# Substitutions in a nanobody against a CRP-like cAMP-binding protein

Target, the CRP-like cAMP-binding protein of Novispirillum itersonii: MRPYSDTPSTFERIGPRQYRVREGICLFREGQPGTGAFLIESGRVELTRKIRGSQTLLAVAGPGELIGEMALIDGEPRSATAITTVETILRAIPARDFCSQLQQLDPMTRMILRKMTRLVRRANDTLIFNPSTGQNDVNQ

Starting nanobody, numbered sequentially along the chain: QVQLQESGGGLVQAGGSLRLSCAVSGISANELLTYWYRQAPGKQRELVAIILEDGIIVYADSAKGRFTISRDNTKNTVYLQMDNLKPEDTAVYYCNAQRGDDNYWGQGTQVTVSS

This is the structural model for those sequences.
């Protein structure tokens, strides 16, 4: 049986590093290594984490927001699963390019970025251990 | 002319590993948005993994953390490494690539996982 030649793509390239992504697409999953980050140009992405078998919403990201950067800043695995909830336009930032920009920063600025990333990861962990305090958006 | 040729399928015992290859000719693989799909008999085709032109990788739920997509630009080939294979991974695996409005498909390679 031949494959269907008209299967719609889940990612459609619409320009340099720019993609139209269908609703319901997992951009990256908690625990995976970071291969890049995304700047949201339009649409909506939910960031979730699995807690006791259930996906728990940590944050919602919309236009102008960067997602997936924490794994590139600190080298730790993805802290959350990112899923589009509507048709979303993204600009992709490969890890190579992001990390090159990090290396051009002075050591103090790099230290501050790593500290802030650690604080966000710790806050997400506190939501897991203290569910009653987890109603706030972790990105404010 | 752009062509995709899959290889590396076969029969493997559960728990085993296979590496699928998608050899690209007629264009550099780093100019393509490349997908691995699979289709089991009687099922709809489902996405397994994507590698973007710039090297960013996206995995679908079907990859289950056991599959790894990669690209070797010196061999102009995209790979799907499949580890800890299970009978439910039995399917025909297809390489698909996009450049602008053009879509290219390989003919598929059969993967059969016996228990």
């Amino acid at each position: 049986m031949r494959p269907y030649s008209d299967t719609p793509s889940t990612f459609e390239r619409i320009g340099p590093r720019q993609y139209r992504v269908r609703e319901g697409i997992c951009l990256f999953r908690e625990g995976q290594p970071g291969t890049g980050a995304f700047l949201i140009e339009s649409g909506r992405v939910e960031l979730t984490r699995k807690i006791r078998g259930s996906q728990t919403l940590l944050a919602v990201a919309g236009p102008g927001e960067l997602i997936g950067e924490m794994a590139l800043i600190d080298g730790e695995p993805r802290s959350a699963t990112a899923i589009t909830t509507v048709e979303t336009i993204l600009r992709a930032i490969p890890a190579r390019d992001f990390c090159s920009q990090l290396q051009q920063l002075d050591p103090m600025t790099r230290m501050i970025l790593r500290k802030m990333t650690r604080l966000v990861r710790r806050a997400n962990d506190t939501l897991i251990f203290n569910p009653s305090t987890g109603q706030n958006d972790v990105n404010q | 002319q752009v062509q995709l040729q899959e290889s590396g399928g076969g029969l493997v015992q559960a728990g085993g590993s296979l590496r699928l290859s998608c050899a690209v000719s007629g264009i550099s693989a780093n100019e393509l948005l490349t997908y691995w799909y699979r289709q089991a008999p009687g099922k709809q085709r489902e996405l397994v993994a994507i590698i973007l032109e710039d090297g960013i990788i996206v995995y679908a739920d079907s990859a289950k953390g056991r599959f790894t997509i990669s690209r070797d630009n010196t061999k102009n080939t995209v790979y799907l490494q499949m580890d800890n294979l299970k009978p439910e991974d039995t399917a025909v695996y297809y390489c698909n690539a996009q450049r602008g409005d053009d879509n290219y498909w390989g003919q598929g390679t059969q993967v059969t996982v016996s228990s």

Every structure and every effect on binding described here is predicted by computation, not measured.

## Trial 1: E53V/I57P

The CDR2 substitutions E53V/I57P are predicted to stabilize the complex. Binder E53 forms a salt bridge with target R13 and a hydrogen bond with target Y19; valine instead rests against R13 and bonds to Y19 through its backbone. Proline at 57 stays against target T35 but gives up a backbone hydrogen bond to it. New hydrogen bonds join binder D54 to target Y19 and the backbone of binder Y59 to target R29. These may offset the losses, though neither substitution can be credited alone. The pair becomes the baseline.

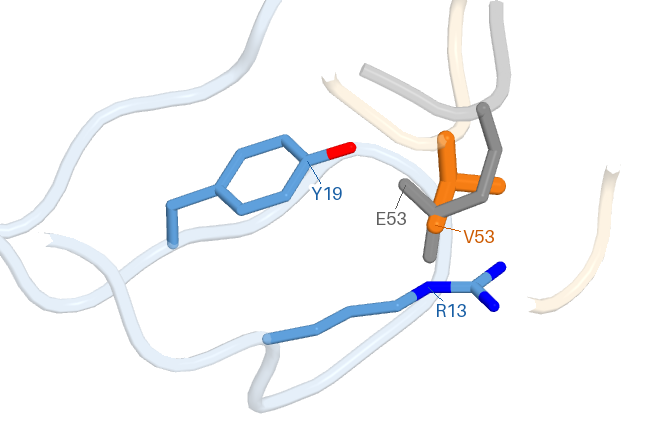
E53V beside target R13 and Y19, with the old side chain in gray, the new one in orange and target residues in blue. Dashes in these pictures mark polar contacts in a single prediction; the text follows the consensus of the predictions, so the two can differ.

## Trial 2: S28A/Q98K

With S28A/Q98K, in CDR1 and CDR3 respectively, computed binding goes down sharply. Binder S28 has no lasting contact with the target, whereas Q98 hydrogen-bonds to target S9. The variant has no reliable bound arrangement, so its contacts cannot show which substitution is responsible. The baseline is retained.

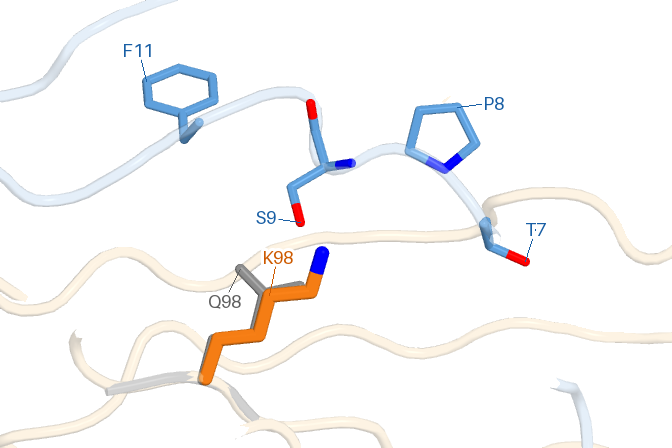
Q98K near target T7, P8, S9 and F11, with the variant superimposed on the baseline pose.

## Trial 3: V53E/V58A

Predicted binding is improved by V53E/V58A in CDR2. The restored glutamate recovers its salt bridge with target R13 and its hydrogen bond with Y19. Alanine at 58 still reaches target F11, and neighboring binder Y59 gains a backbone-to-backbone hydrogen bond with target C26, perhaps because a smaller side chain lets the main chains approach.

Binder L33 loses its contact with target F11, and binder D54 loses its packing against target R17 and its hydrogen bond to Y19. The contributions of the two substitutions are not separated, and both pass into the baseline.

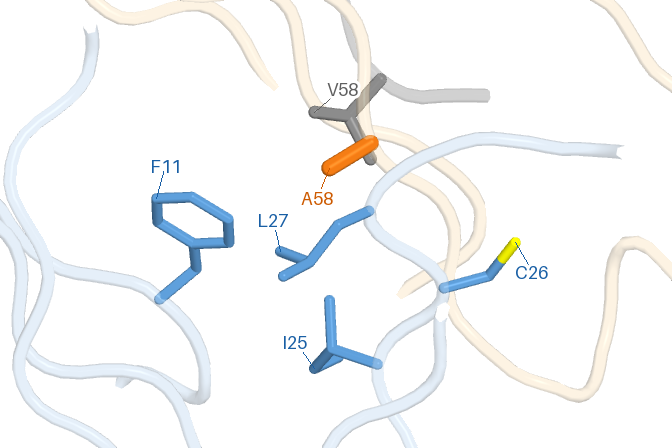
V58A with target F11, I25, C26 and L27.

## Trial 4: I56W

I56W in CDR2 is strongly disfavored by the calculation. The isoleucine lies against target G36, F38 and P94, a nonpolar patch suited to a compact aliphatic group. With tryptophan, the nanobody cannot be placed with confidence. The indole ring is also hydrophobic, so its bulk is the likely difficulty, and I56 stays.

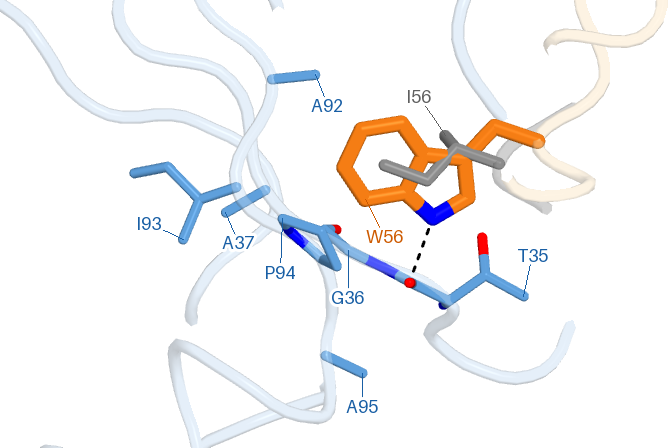
I56W amid target T35 to A37 and A92 to A95.

## Trial 5: L33E/L52D

Introducing two acids through L33E/L52D greatly reduces predicted binding. Binder L33, in CDR1, only grazes target F11, E12, R13 and Y19, while L52, in CDR2, sits against the rings of F11 and Y19. No dependable model of the variant complex emerges. Stripping water from carboxylates beside these rings is probably costly, but this trial cannot apportion the effect. Neither substitution is kept.

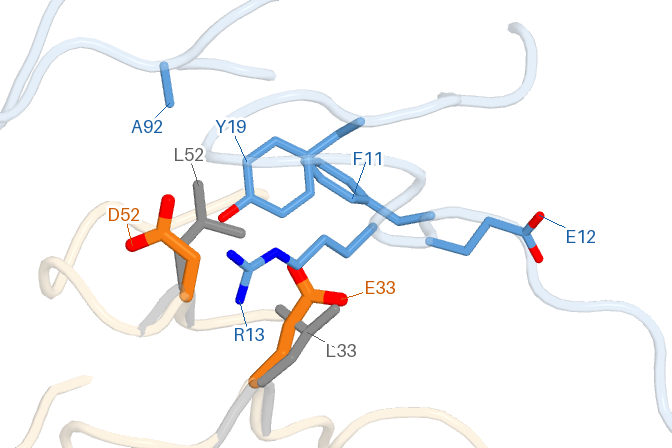
L33E/L52D overlaid on the baseline pose, with target F11, E12, R13, Y19 and A92.

## Trial 6: L52D/A58L

The CDR2 pair L52D/A58L is predicted to destabilize the complex severely. Both original side chains touch target F11, and their replacement leaves the binding mode unresolved. Leucine might crowd position 58, which accommodates valine and alanine, but the charge at 52 could account for the result by itself. The baseline stands.

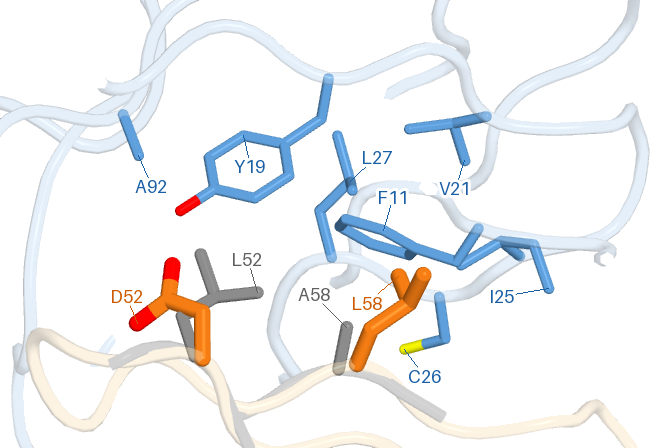
L52D/A58L placed on the baseline pose, among target residues including F11, Y19, I25 and L27.

## Trial 7: G55E/Y59I

Computed binding falls steeply with G55E/Y59I in CDR2. Position 55 only brushes target T35, whether as glycine or glutamate. Binder Y59 pairs its backbone with target C26 and leans on target R29, whereas isoleucine makes only marginal contact with target C26 and Q32. The nanobody shifts, bringing its I56 against target A92. Loss of the tyrosine's anchoring is a plausible cause, although the loop may also need glycine's flexibility. Both substitutions are discarded.

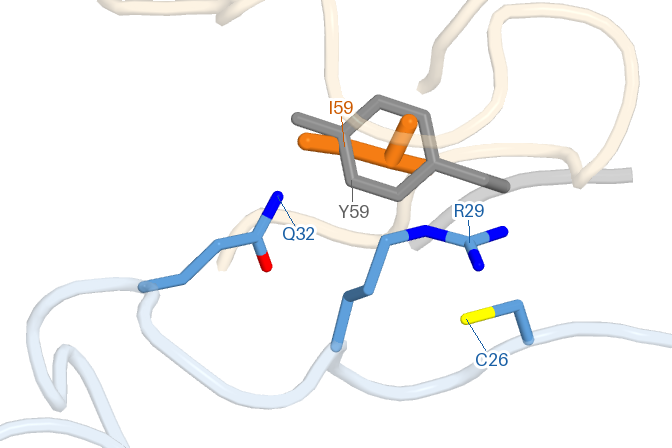
Y59I alongside target C26, R29 and Q32.

## Trial 8: L52D

On its own, L52D is heavily disfavored by the calculation. The leucine's contact with target F11 and Y19 gives way to a complex with no well-defined geometry. Aspartate is shorter and charged, and presumably cannot cover those aromatic surfaces without a large desolvation penalty. This substitution is enough to account for trials 5 and 6, which therefore say little about L33E or A58L. L52 is retained.

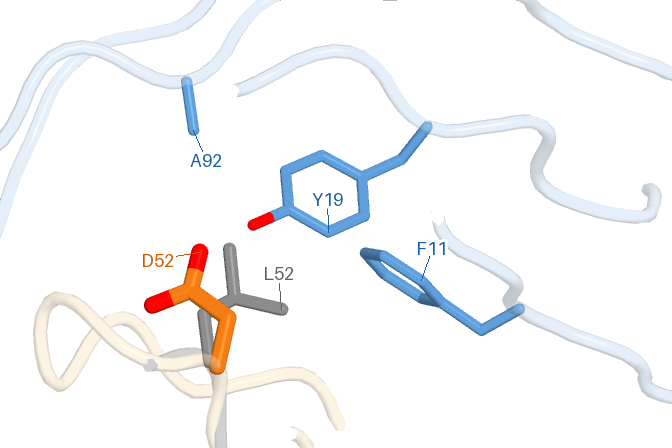
L52D superimposed on the baseline pose, facing target F11, Y19 and A92.

## Trial 9: E53Q

E53Q, which turns a CDR2 acid into its amide, leaves predicted binding much reduced. Glutamate engages target R13 and Y19, while the glutamine variant yields no trustworthy placement. Removing the salt bridge may contribute, yet valine also lacks it and is part of the improvement in trial 1. Valine may compensate through nonpolar contact with R13, or the charge may matter more now that position 58 is alanine. The baseline keeps E53.

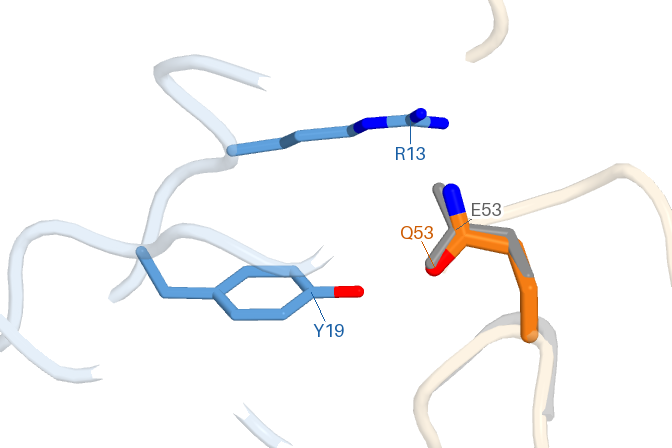
E53Q next to target R13 and Y19, with the variant laid over the baseline pose.

## Trial 10: I56E/P57R

A large destabilization is predicted for I56E/P57R in CDR2. Binder I56 covers target G36, F38 and P94, and binder P57 meets target T35. With two flexible, charged side chains here, no convincing complex is found. A mismatch with the nonpolar patch and loss of proline's rigidity are both possible causes. The pair is dropped.

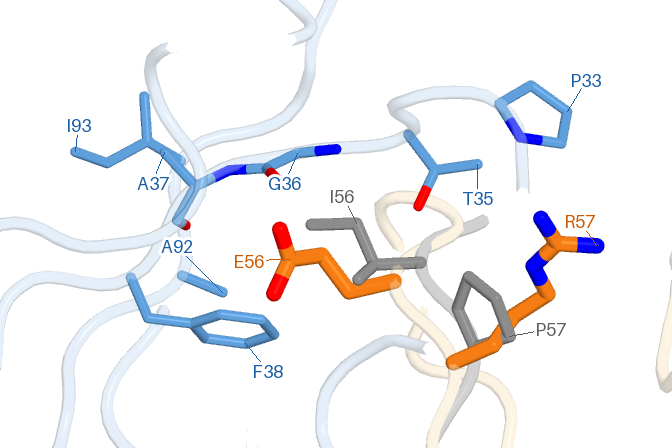
I56E/P57R mapped onto the baseline pose, with target residues including T35, G36, F38 and A92.

## Trial 11: D54Y/P57T

With D54Y/P57T in CDR2, computed binding goes down by a wide margin. Tyrosine at 54 touches target R17 and P94, as aspartate does, but cannot reproduce the salt bridge to R17. Threonine at 57 merely skims target L27 and T35, where proline fits against T35. Either loss could matter, and added contacts from binder L47 to target T10 and binder I56 to target A92 evidently do not compensate. The baseline is unaltered.

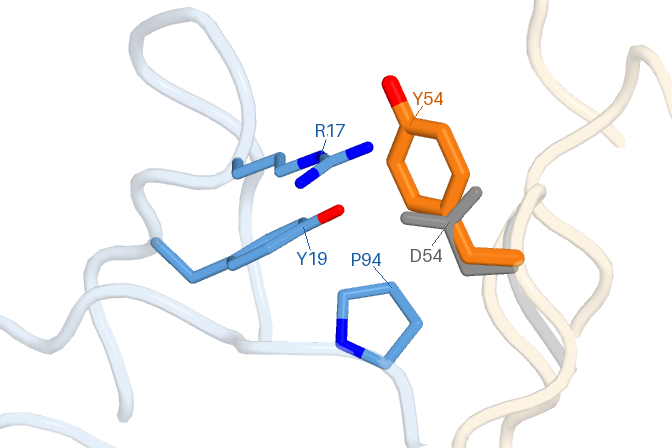
D54Y with target R17, Y19 and P94.

## Trial 12: L33F

The calculation strongly disfavors L33F in CDR1. Leucine makes only glancing contact with target F11, E12, R13 and Y19, yet phenylalanine leaves the nanobody's position uncertain. The contacts do not explain so large an effect; the rigid ring may clash with the target or disturb nearby binder residues. A lightly engaged position does not necessarily have room to spare, and L33 remains.

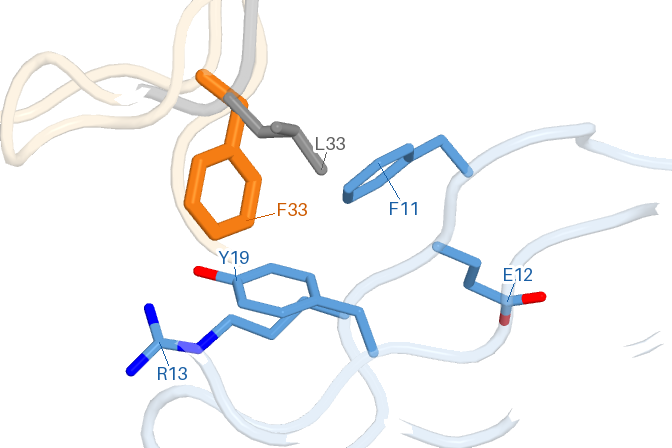
L33F opposite target F11, E12, R13 and Y19.

## Trial 13: D54T/Y59R

Predicted binding is greatly reduced by D54T/Y59R in CDR2. Binder D54 pairs with target R17 and touches P94, while binder Y59 engages target C26 and R29. The variant has no credible docked structure. It removes a negative charge beside one target arginine and adds a positive charge beside another, so electrostatics may work against both substitutions. Neither is adopted.

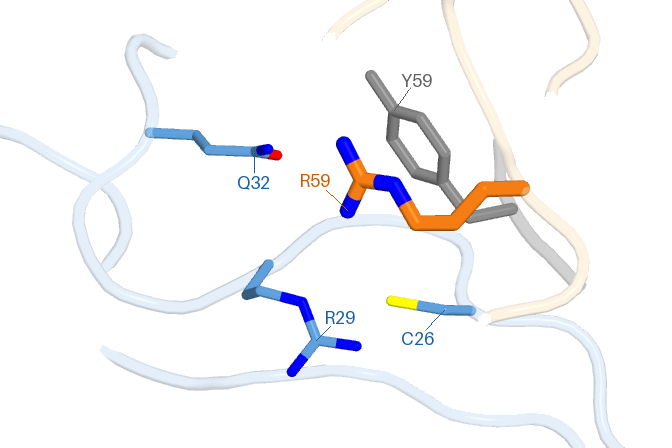
Y59R near target C26, R29 and Q32.

## Trial 14: Q98K

Q98K alone, in CDR3, is predicted to stabilize the complex. Neither glutamine nor lysine holds a persistent target contact here, so direct interactions do not explain the gain. Longer-range attraction to target E12 is one possibility.

The same substitution appears in trial 2, but there it accompanies S28A, on a baseline in which Q98 bonds to target S9. Either difference could underlie the opposite outcome. K98 joins the baseline.

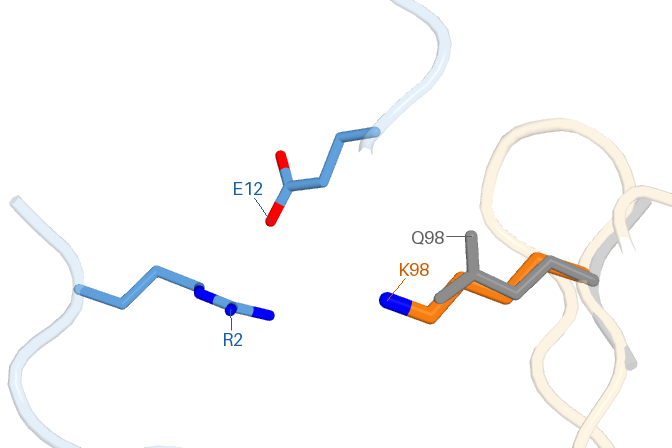
Q98K with target R2 and E12.

## Trial 15: I56L/K98L

Computed binding goes down with I56L/K98L, in CDR2 and CDR3. Isoleucine at 56 contacts target G36 and F38, and leucine extends this to T35 and P94. Position 98 still has no regular partner, and binder L33 loses its contact with target Y19. A broader footprint at 56 thus does not ensure a better prediction, although the cost could lie in either the altered branching or the lost charge at 98. The baseline holds.

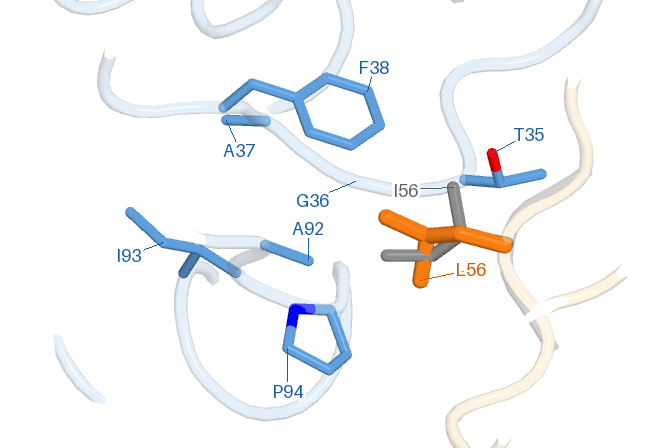
I56L among target T35 to F38 and A92 to P94.

## Trial 16: I50S/P57N

I50S/P57N in CDR2 is expected to destabilize the complex greatly. Binder I50 helps enclose target F11, and binder P57 adjoins target T35; the polar replacements give no secure binding geometry. Serine probably leaves part of the F11 ring uncovered, and asparagine may loosen the backbone, but neither is tested alone. Both are set aside.

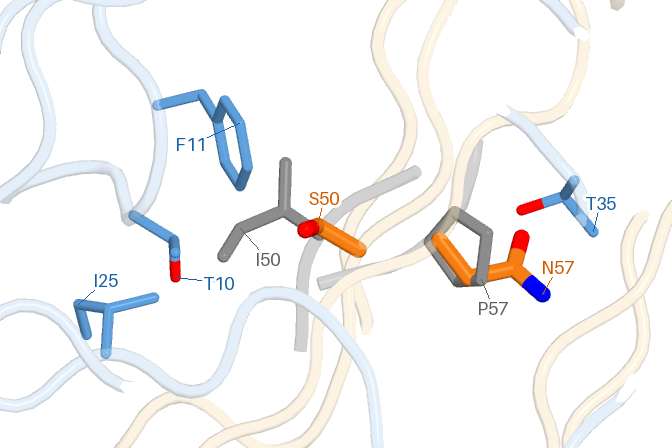
I50S/P57N with target T10, F11, I25 and T35.

## Trial 17: K98E

Reversing a CDR3 charge with K98E sharply reduces predicted binding. Lysine has no fixed target partner, and glutamate comes only lightly against target S9 and F11. Binder L47 gains contact with target T10, while binder L33 loses contact with target E12. Across the single substitutions, the calculation prefers lysine to both glutamine and glutamate. That fits an electrostatic influence, possibly from E12, although no salt bridge is seen. K98 is kept.

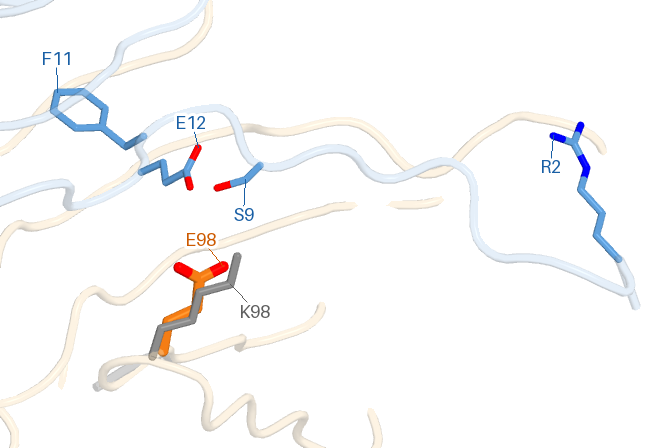
K98E with target R2, S9, F11 and E12.

## Trial 18: I56N

I56N in CDR2 is strongly disfavored by the calculation. Isoleucine supplies a hydrocarbon surface to target G36 and F38, whereas asparagine leaves the bound orientation in doubt. The two are broadly similar in size, which points to polarity as the likely cause. Together with I56W, this suggests that the site selects for both shape and nonpolar character. The substitution is rejected.

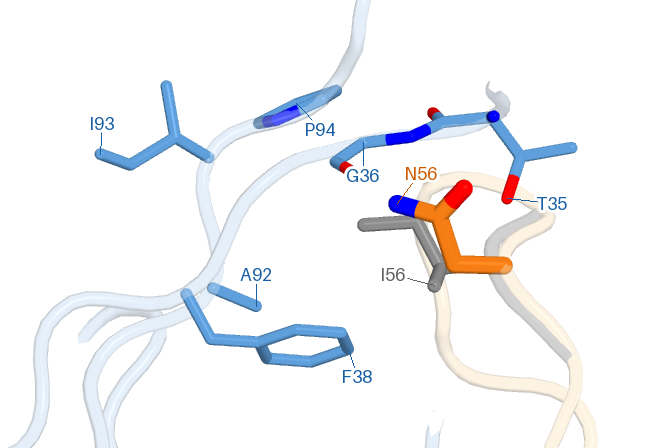
I56N overlaid on the baseline pose, with target T35, G36, F38 and A92 to P94.

## The resulting design: I57P/V58A/Q98K

The best design is the baseline established in trial 14, and its predicted binding is greatly improved over the start. It carries I57P/V58A/Q98K, with position 53 returned to glutamate, and its interface is modelled with confidence.

Final sequence: QVQLQESGGGLVQAGGSLRLSCAVSGISANELLTYWYRQAPGKQRELVAIILEDGIPAYADSAKGRFTISRDNTKNTVYLQMDNLKPEDTAVYYCNAKRGDDNYWGQGTQVTVSS

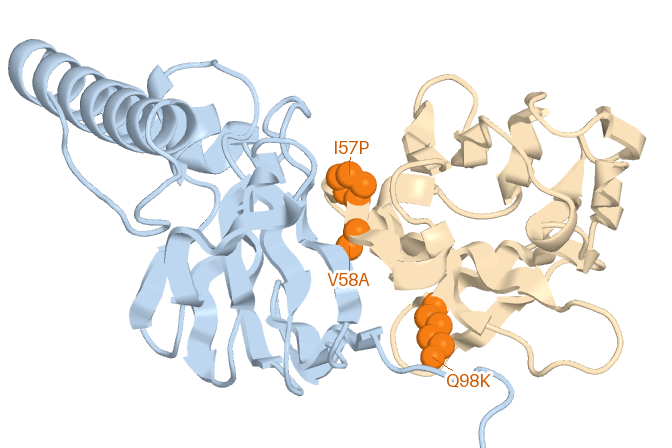
The whole final complex, with the target in pale blue, the binder in pale orange and the I57P/V58A/Q98K side chains as orange spheres.

## What this target wants from a binder

The predictions favor an interface carried mainly by CDR2 and centered on target F11. Binder Y35, I50, L52 and A58 surround that ring, and Y35 also bonds to its backbone. A nonpolar side chain is most clearly needed at 52, which covers target Y19 as well. A second patch, target G36 and F38, favors a medium-sized aliphatic residue at binder 56, with isoleucine the best supported.

Around these patches, the favored design sets acids against arginines: binder E53 meets target R13, and binder D54 meets target R17. Binder Y59 pairs with the backbone of target C26 and lies against target R29, which also bonds to the backbone of binder F67. Proline at 57 and alanine at 58 are favored, though their support, like that for I50, D54 and Y59, comes from paired substitutions. Lysine is preferred at 98 despite having no lasting contact.

The calculations argue against an acid at 52 or 98, glutamine at 53, a polar residue at 56, and aromatic bulk at 33 or 56. Overall, they favor compact nonpolar side chains over the target's aromatic rings, bordered by charges that complement its own.